User: The target is an orphan protein from Moritella.

Target sequence: MLAVEFEILVKDGLALVSRVKQEIRFIRSCNYTQASLDILHTASFNLDSVEDLLNYANELALKNNDVAGEKVLIASHAIKKVQSMLSRQFDAELDCESQPWFENVAANIGICA

Starting nanobody, numbered sequentially along the chain: QVQLVESGGGSVQAGGSLRLSCAASGSSVLNYSMGWFRQAPGKEREGVAALGTLTGVRYYADSVKGRFTVSLDNAKNTVYLQMNSLKPEDTALYYCAAAKDIADLISNPEKINYWGQGTQVTVSA

The predicted pose of the binder on its target:
């Protein structure tokens, strides 16, 4: 995978995280139970860690470090776990795995990569 | 270049139900927050319902809460508004909208990225 294609993959991942955080911020502005607010706090904290991991993956790729892809895979799994946790809390029937970014990660990095 | 096409509007007696559809093309609905606005004659366009497609969060205006339900069929790239227990004051032109920020689907129609053409709902007393 070319370095510029990897940088785009990371940038798109960061944009996805930002959009989930924006929806979380909106949910906080609504009248929800304390249990829901605690889950949103946990989700937001985990997404901050995912942002750090994606930025680190990009740094590794710039140095031609071959574990950069592994960090993106870990980040993608963490985002899916956050979305699943939120979907269960709010009884959503969304297919979060159909988000194009996850398909791009699987196609370009994959579990076997 | 997202295109949104609403359908399902019509005339119904008070207490009736309608389901509006918003078919999207040009992009996945999962790339946006999706929602519904309405505009009655002589009134400003108002947000009715919104769906955060990344988390599943749903918002409803107080005037429709408990009566309207927003939902998504990703396979059809389509958003729905199920409207139950309709009242004459629900009479309006209903618009589908897509925005990057779900909050704009509540109160900021000038920031909406894409609009549908609208579908008329008329509720008789």
């Amino acid at each position: 995978m070319l370095a510029v294609e990897f940088e785009i993959l990371v940038k798109d991942g960061l944009a996805l995280v930002s959009r989930v955080k924006q929806e979380i911020r909106f949910i906080r502005s609504c009248n929800y139970t304390q249990a829901s607010l605690d889950i949103l706090h946990t989700a937001s904290f985990n997404l901050d860690s995912v942002e750090d991991l994606l930025n680190y993956a990009n740094e590794l790729a710039l140095k031609n470090n071959d574990v950069a892809g592994e960090k993106v895979l870990i980040a993608s799994h963490a985002i899916k776990k956050v979305q699943s946790m939120l979907s269960r809390q709010f009884d959503a029937e969304l297919d979060c795995e159909s988000q194009p970014w996850f398909e791009n990660v699987a196609a370009n990095i994959g579990i076997c990569a | 270049q997202v295109q949104l096409v609403e359908s399902g509007g019509g005339s119904v007696q008070a207490g009736g139900s309608l389901r509006l559809s918003c078919a999207a093309s040009g992009s996945s609905v999962l790339n946006y927050s999706m929602g519904w606005f309405r505009q009655a004659p002589g009134k400003e366009r108002e947000g009715v319902a919104a769906l955060g497609t990344l988390t599943g969060v749903r918002y409803y205006a107080d005037s429709v809460k408990g009566r309207f339900t927003v939902s998504l069929d990703n396979a059809k790239n389509t958003v729905y508004l199920q409207m139950n227990s309709l009242k004459p004051e629900d009479t309006a032109l209903y618009y589908c909208a897509a925005a990057k920020d779900i909050a704009d689907l509540i109160s900021n129609p000038e920031k909406i990225n894409y609009w549908g053409q609208g579908t008329q709902v008329t509720v008789s007393a």

All structures and binding outcomes here are computed predictions, not measurements.

What happens with L to R at position 30 and V to I at position 57?

Reply: Predicted affinity is essentially unchanged, so the starting design remains the current lead. In CDR1, R30 keeps a backbone hydrogen bond to target R19 but trades packing on target S98 and Q99 for hydrogen bonds to S98 and the D95 backbone. In CDR2, I57 still rests on target I27 and also reaches F90.

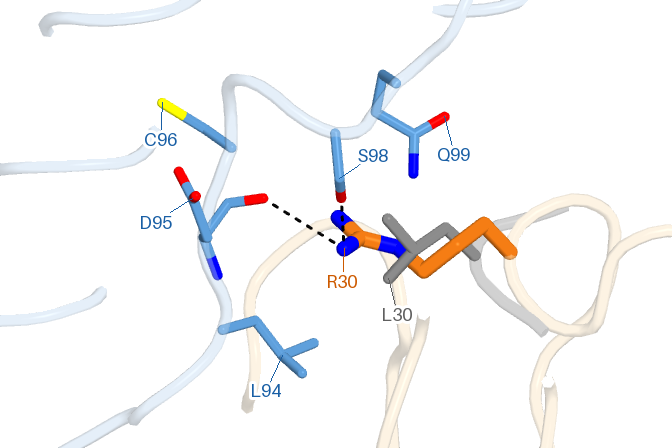
L to R at position 30 near target D95, S98 and Q99, with the old side chain gray, the new orange and the target blue. Each close-up shows one of several predicted models, with close polar atoms joined by dashes; the description keeps to bonds found in a majority of the models.

User: What about L to T at position 30, Y to I at 32 and K to V at 100?

Reply: The predicted effect is strongly negative, with no reliable binding pose. Binder Y32 and K100 only graze target R19 and Q22. Threonine may be too short to replace leucine's packing, but no mutation is isolated.

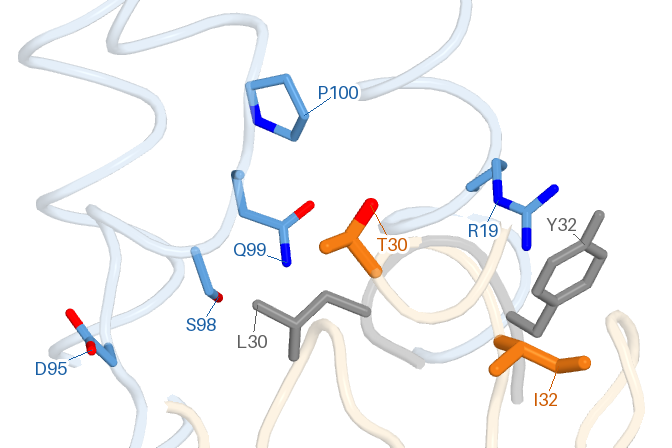
L to T at position 30 and Y to I at 32, with target R19, S98 and Q99.

User: And G to L at position 56, R to K at 58 and Y to M at 59?

Reply: This CDR2 variant is predicted to destabilize the complex severely, leaving its placement uncertain. Binder G56 lies beside target A92 and L94, where leucine may be crowded, and methionine removes the Y59 ring that packs on target F26. Either could contribute.

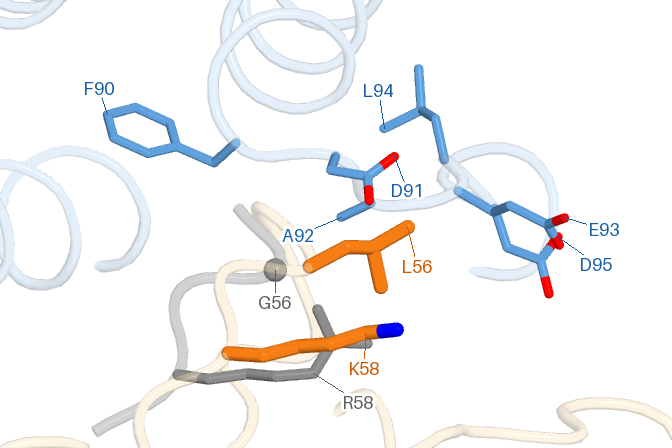
G to L at position 56 and R to K at 58, with target D91, A92 and L94.

User: How about Y to Q at position 32, G to V at 56 and I to W at 106?

Reply: Predicted affinity falls sharply, and no dependable pose emerges. Valine restricts the backbone at binder position 56, while tryptophan adds bulk where CDR3's I106 meets target F26. The cause remains unresolved.

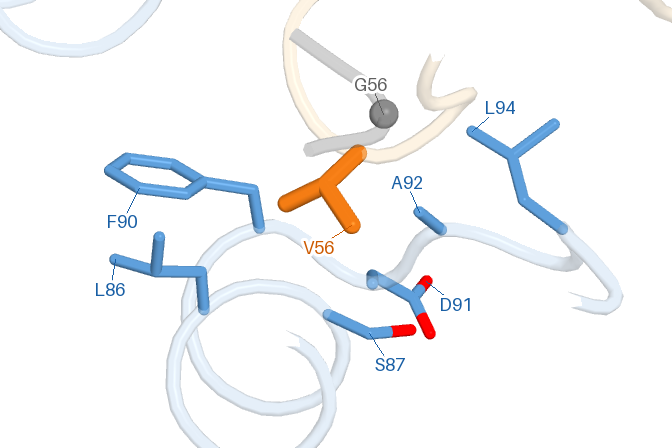
G to V at position 56, overlaid on the current lead's pose near target F90, A92 and L94.

User: What follows from G to R at position 52, T to Y at 55 and I to V at 102?

Reply: They are expected to reduce affinity greatly, and the model cannot place the nanobody with confidence. Binder T55 hydrogen-bonds to target E23 and packs on L86, while I102 rests on target F26. Larger residues at 52 and 55 may crowd that arrangement.

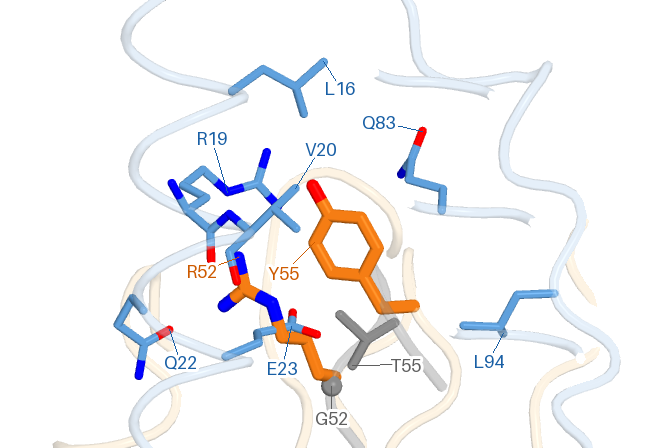
T to Y at position 55 and G to R at 52, overlaid on the current lead's pose near target R19 and E23.

User: What about S to D at position 33 and I to A at 106?

Reply: The pair is predicted to boost binding greatly and becomes the current lead. Binder S33 only brushes target E23, whereas D33 forms a salt bridge with target R19, despite lying near E23's like charge. A106 gives up most contact with target F26, and binder R58 gains a salt bridge to target D91. Charge pairing plausibly helps, though neither mutation is tested alone.

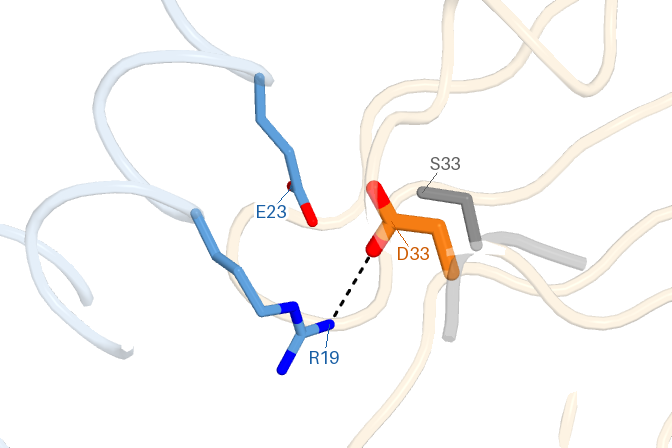
S to D at position 33, with target R19 and E23.

User: And A to F at position 106?

Reply: Predicted affinity drops steeply, so A106 stays. F106 packs on target F26, but binder D33 loses its packing on target E23, and T53 its backbone hydrogen bond there. Other CDR2 contacts form, suggesting that the ring shifts the fit unfavorably in these surroundings.

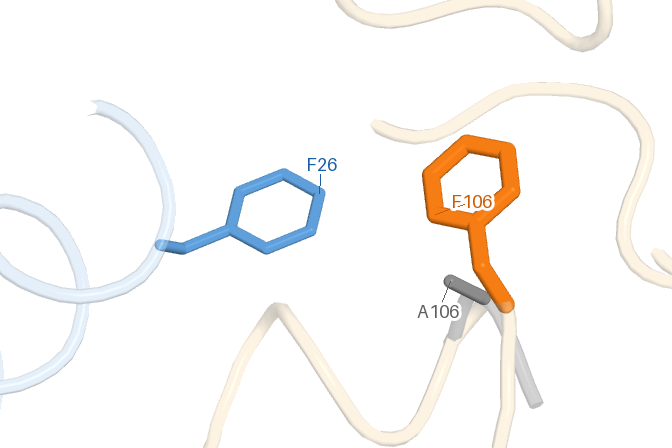
A to F at position 106, with target F26.

User: What does G to H at position 56 do?

Reply: It is predicted to diminish binding drastically, with no trustworthy pose. Binder G56 sits lightly against target F90, D91 and L94. This mutation stands alone, suggesting that the site needs glycine's small size or backbone freedom.

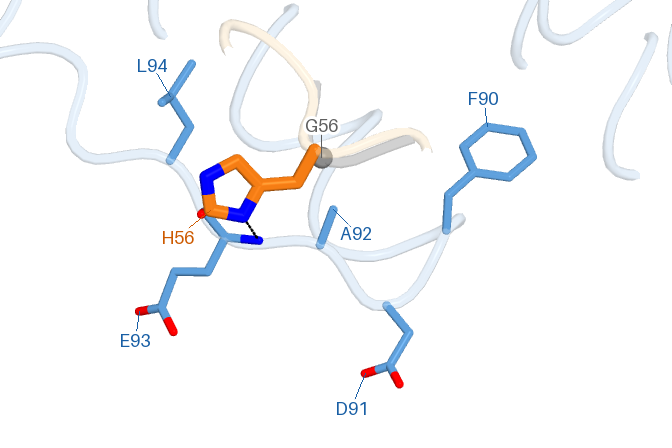
G to H at position 56, with target F90, D91 and L94.

User: How about S to N at position 28, Y to N at 32 and T to G at 55?

Reply: The predicted effect is heavily negative, and the pose is uncertain. Binder S28 skims target P100, and the Y32 backbone bonds to target R19. Glycine removes T55's hydroxyl and its packing on target E23 and L86, a plausible but unisolated cause.

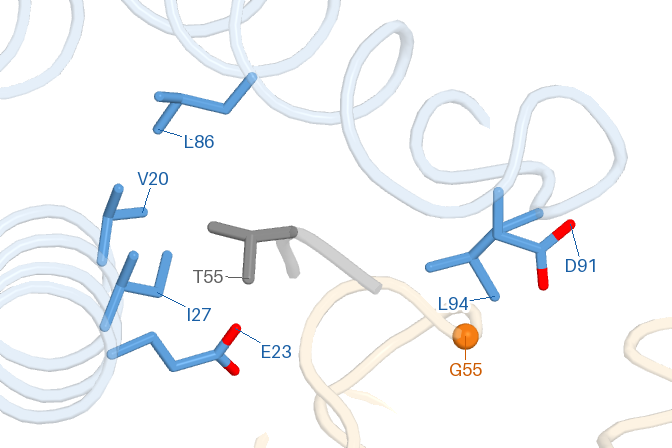
T to G at position 55, overlaid on the current lead's pose near target E23 and L86.

User: What about L to R at position 30 by itself?

Reply: On the current lead, it is expected to reduce affinity. R30 retains the backbone bond to target R19 and packing on Q99, but loses leucine's packing on S98 and backbone bond to Q99. Its earlier hydrogen bonds to D95 and S98 are absent, so arginine's fit seems to depend on context.

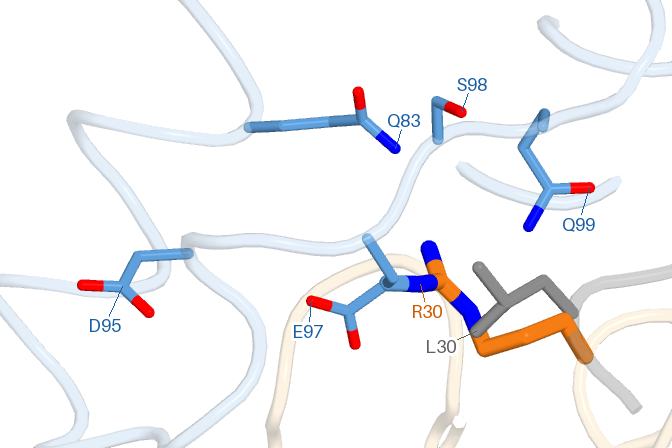
L to R at position 30, with target D95, S98 and Q99.

User: And G to E at position 52, Y to R at 59 and I to A at 102?

Reply: They are predicted to destabilize the complex badly, yielding no convincing pose. Binder Y59 and I102 both cover target F26, and the replacements offer less hydrophobic surface. E52 could also repel nearby target E23.

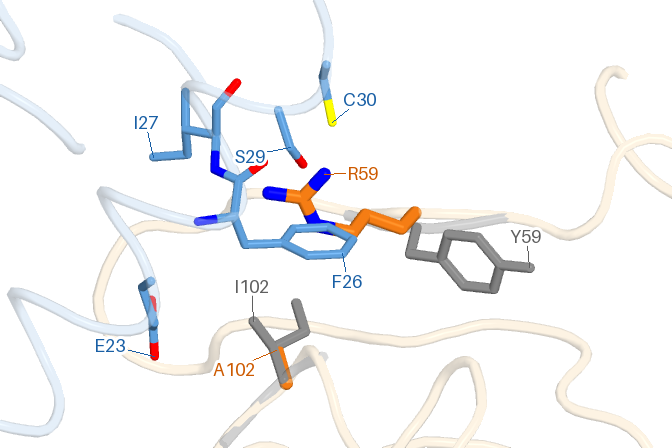
Y to R at position 59 and I to A at 102, overlaid on the current lead's pose near target E23 and F26.

User: What happens with N to F at position 31?

Reply: Predicted affinity falls substantially. F31 keeps the backbone bond to target R19 and packs on P100, but cannot make asparagine's hydrogen bond to Q99. Binder R58 also loses its salt bridge to target D91. These changes may not fully explain the drop.

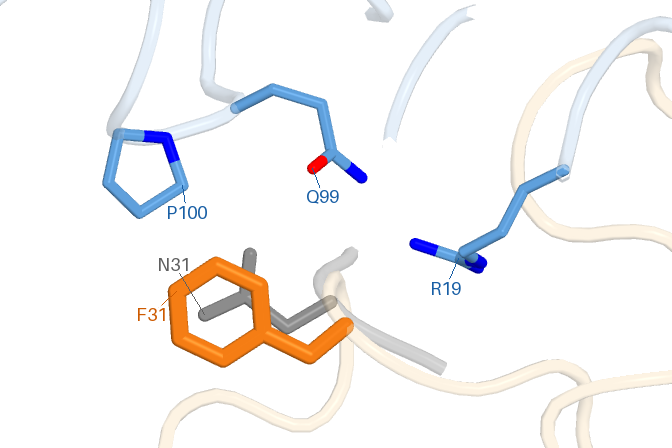
N to F at position 31, with target R19, Q99 and P100.

User: What about S to R at position 28, L to F at 30 and D to T at 33?

Reply: This variant is predicted to diminish binding greatly. R28 only grazes target D12, and F30 packs on target P100 instead of S98 and Q99. T33 loses the salt bridge to target R19, and binder Y32 and T53 lose their hydrogen bonds to it. That suggests the R19 network matters, although the mutations are not separated.

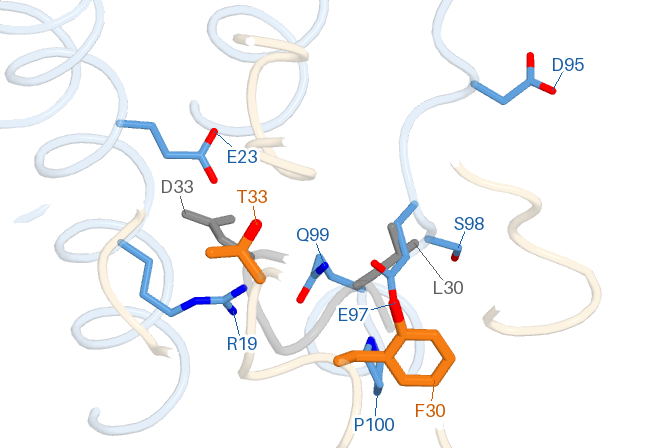
L to F at position 30 and D to T at 33, with target R19, E23 and P100.

User: And L to Y at position 30?

Reply: The predicted effect is positive, making this the current lead. Y30 preserves the backbone bond to target R19 and packing on S98 and Q99, and adds a hydrogen bond to the D95 backbone. A ring with a polar tip seems to suit this surface. The N31 bond to target Q99 and R58 bridge to target D91 disappear, so neither looks essential.

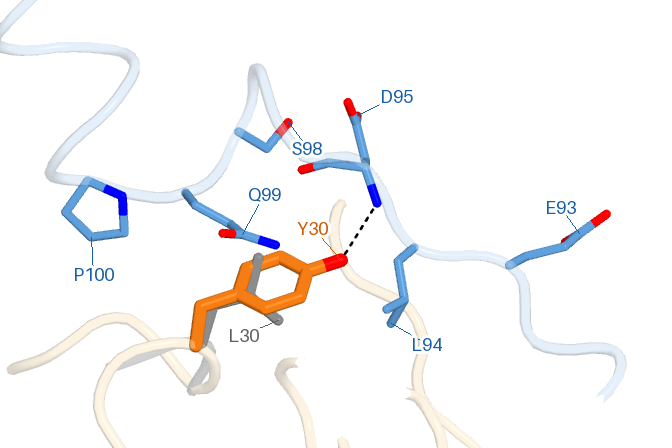
L to Y at position 30, with target D95, S98 and Q99.

User: What does V to I at position 29 do?

Reply: Predicted affinity holds about steady, and V29 stays. Neither side chain makes consistent contact with the target, so the extra carbon probably has little to engage.

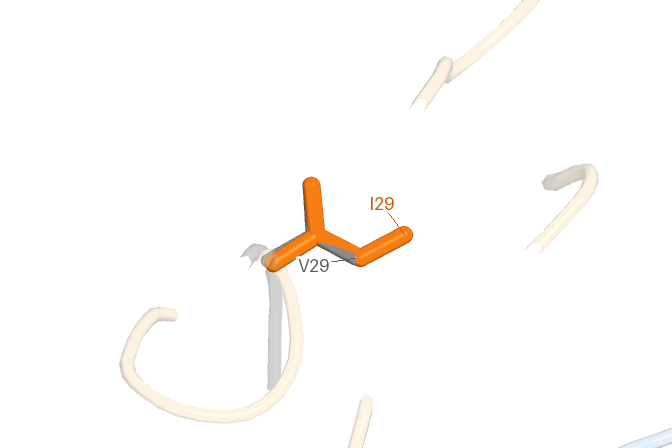
V to I at position 29, with no target residue close enough to draw.

User: How about G to M at position 56?

Reply: It is expected to reduce affinity. M56 packs on target A92 and L94, which glycine only brushes, but binder L54 loses packing on target E23, and Y30 its bond to D95. Flexible methionine may fit more easily than histidine while still disturbing its neighbors.

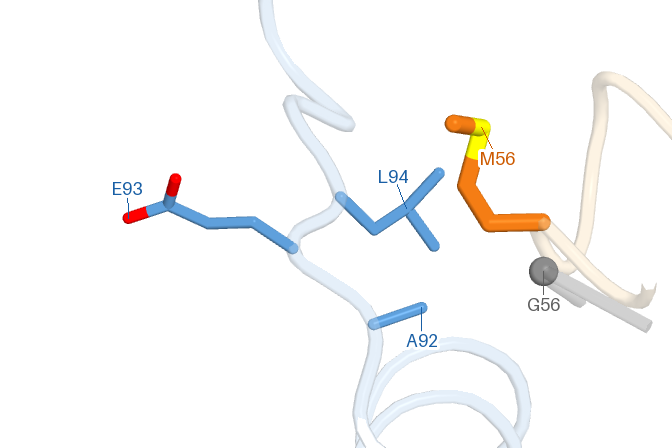
G to M at position 56, with target A92, E93 and L94.

User: What about A to F at position 106, S to Y at 107 and K to R at 111?

Reply: Together they are predicted to stabilize the complex, and this becomes the current lead. F106 takes over the packing that A106 now makes on target F26, and Y107 joins it where serine had no steady contact. Position 111 stays clear of the target. Binder Y30 loses its bond to target D95 but gains packing on P100. The rings may cooperate around F26, yet F106 alone was unfavorable on an earlier lead, so no single mutation earns the credit.

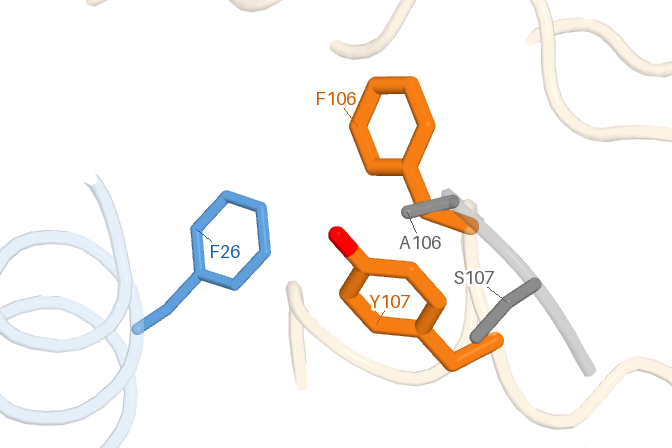
A to F at position 106 and S to Y at 107, with target F26.

User: Which design is best overall?

Reply: The current lead, carrying Y30, D33, F106, Y107 and R111. Its predicted affinity is far above the starting design's, and its interface is modelled with confidence.

Final sequence: QVQLVESGGGSVQAGGSLRLSCAASGSSVYNYDMGWFRQAPGKEREGVAALGTLTGVRYYADSVKGRFTVSLDNAKNTVYLQMNSLKPEDTALYYCAAAKDIADLFYNPERINYWGQGTQVTVSA

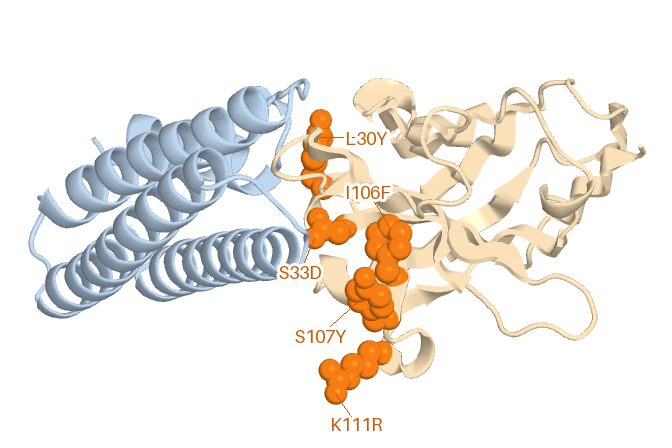
The final complex, with the target pale blue, the binder pale orange and side chains that differ from the start as orange spheres.

User: What does this target want from a binder?

Reply: The predictions favor a polar network around target R19: backbone hydrogen bonds from binder positions 30 to 32, a hydrogen bond from T53 and an acidic side chain at 33. Target E23 takes hydrogen bonds from the hydroxyl-bearing T55 and Y59.

They also favor hydrophobic cover. Target F26 is surrounded by binder Y59, I102, A103, F106 and Y107, while L54 rests on target L16 and V20. Tyrosine at 30 suits the target loop from S98 to P100.

The predictions argue for keeping glycine at binder position 56 and avoiding phenylalanine at 31, arginine at 30, or phenylalanine at 106 introduced alone. Replacing G52, Y32, T55, Y59 or I102 also looks risky, though that evidence comes only from combined mutations.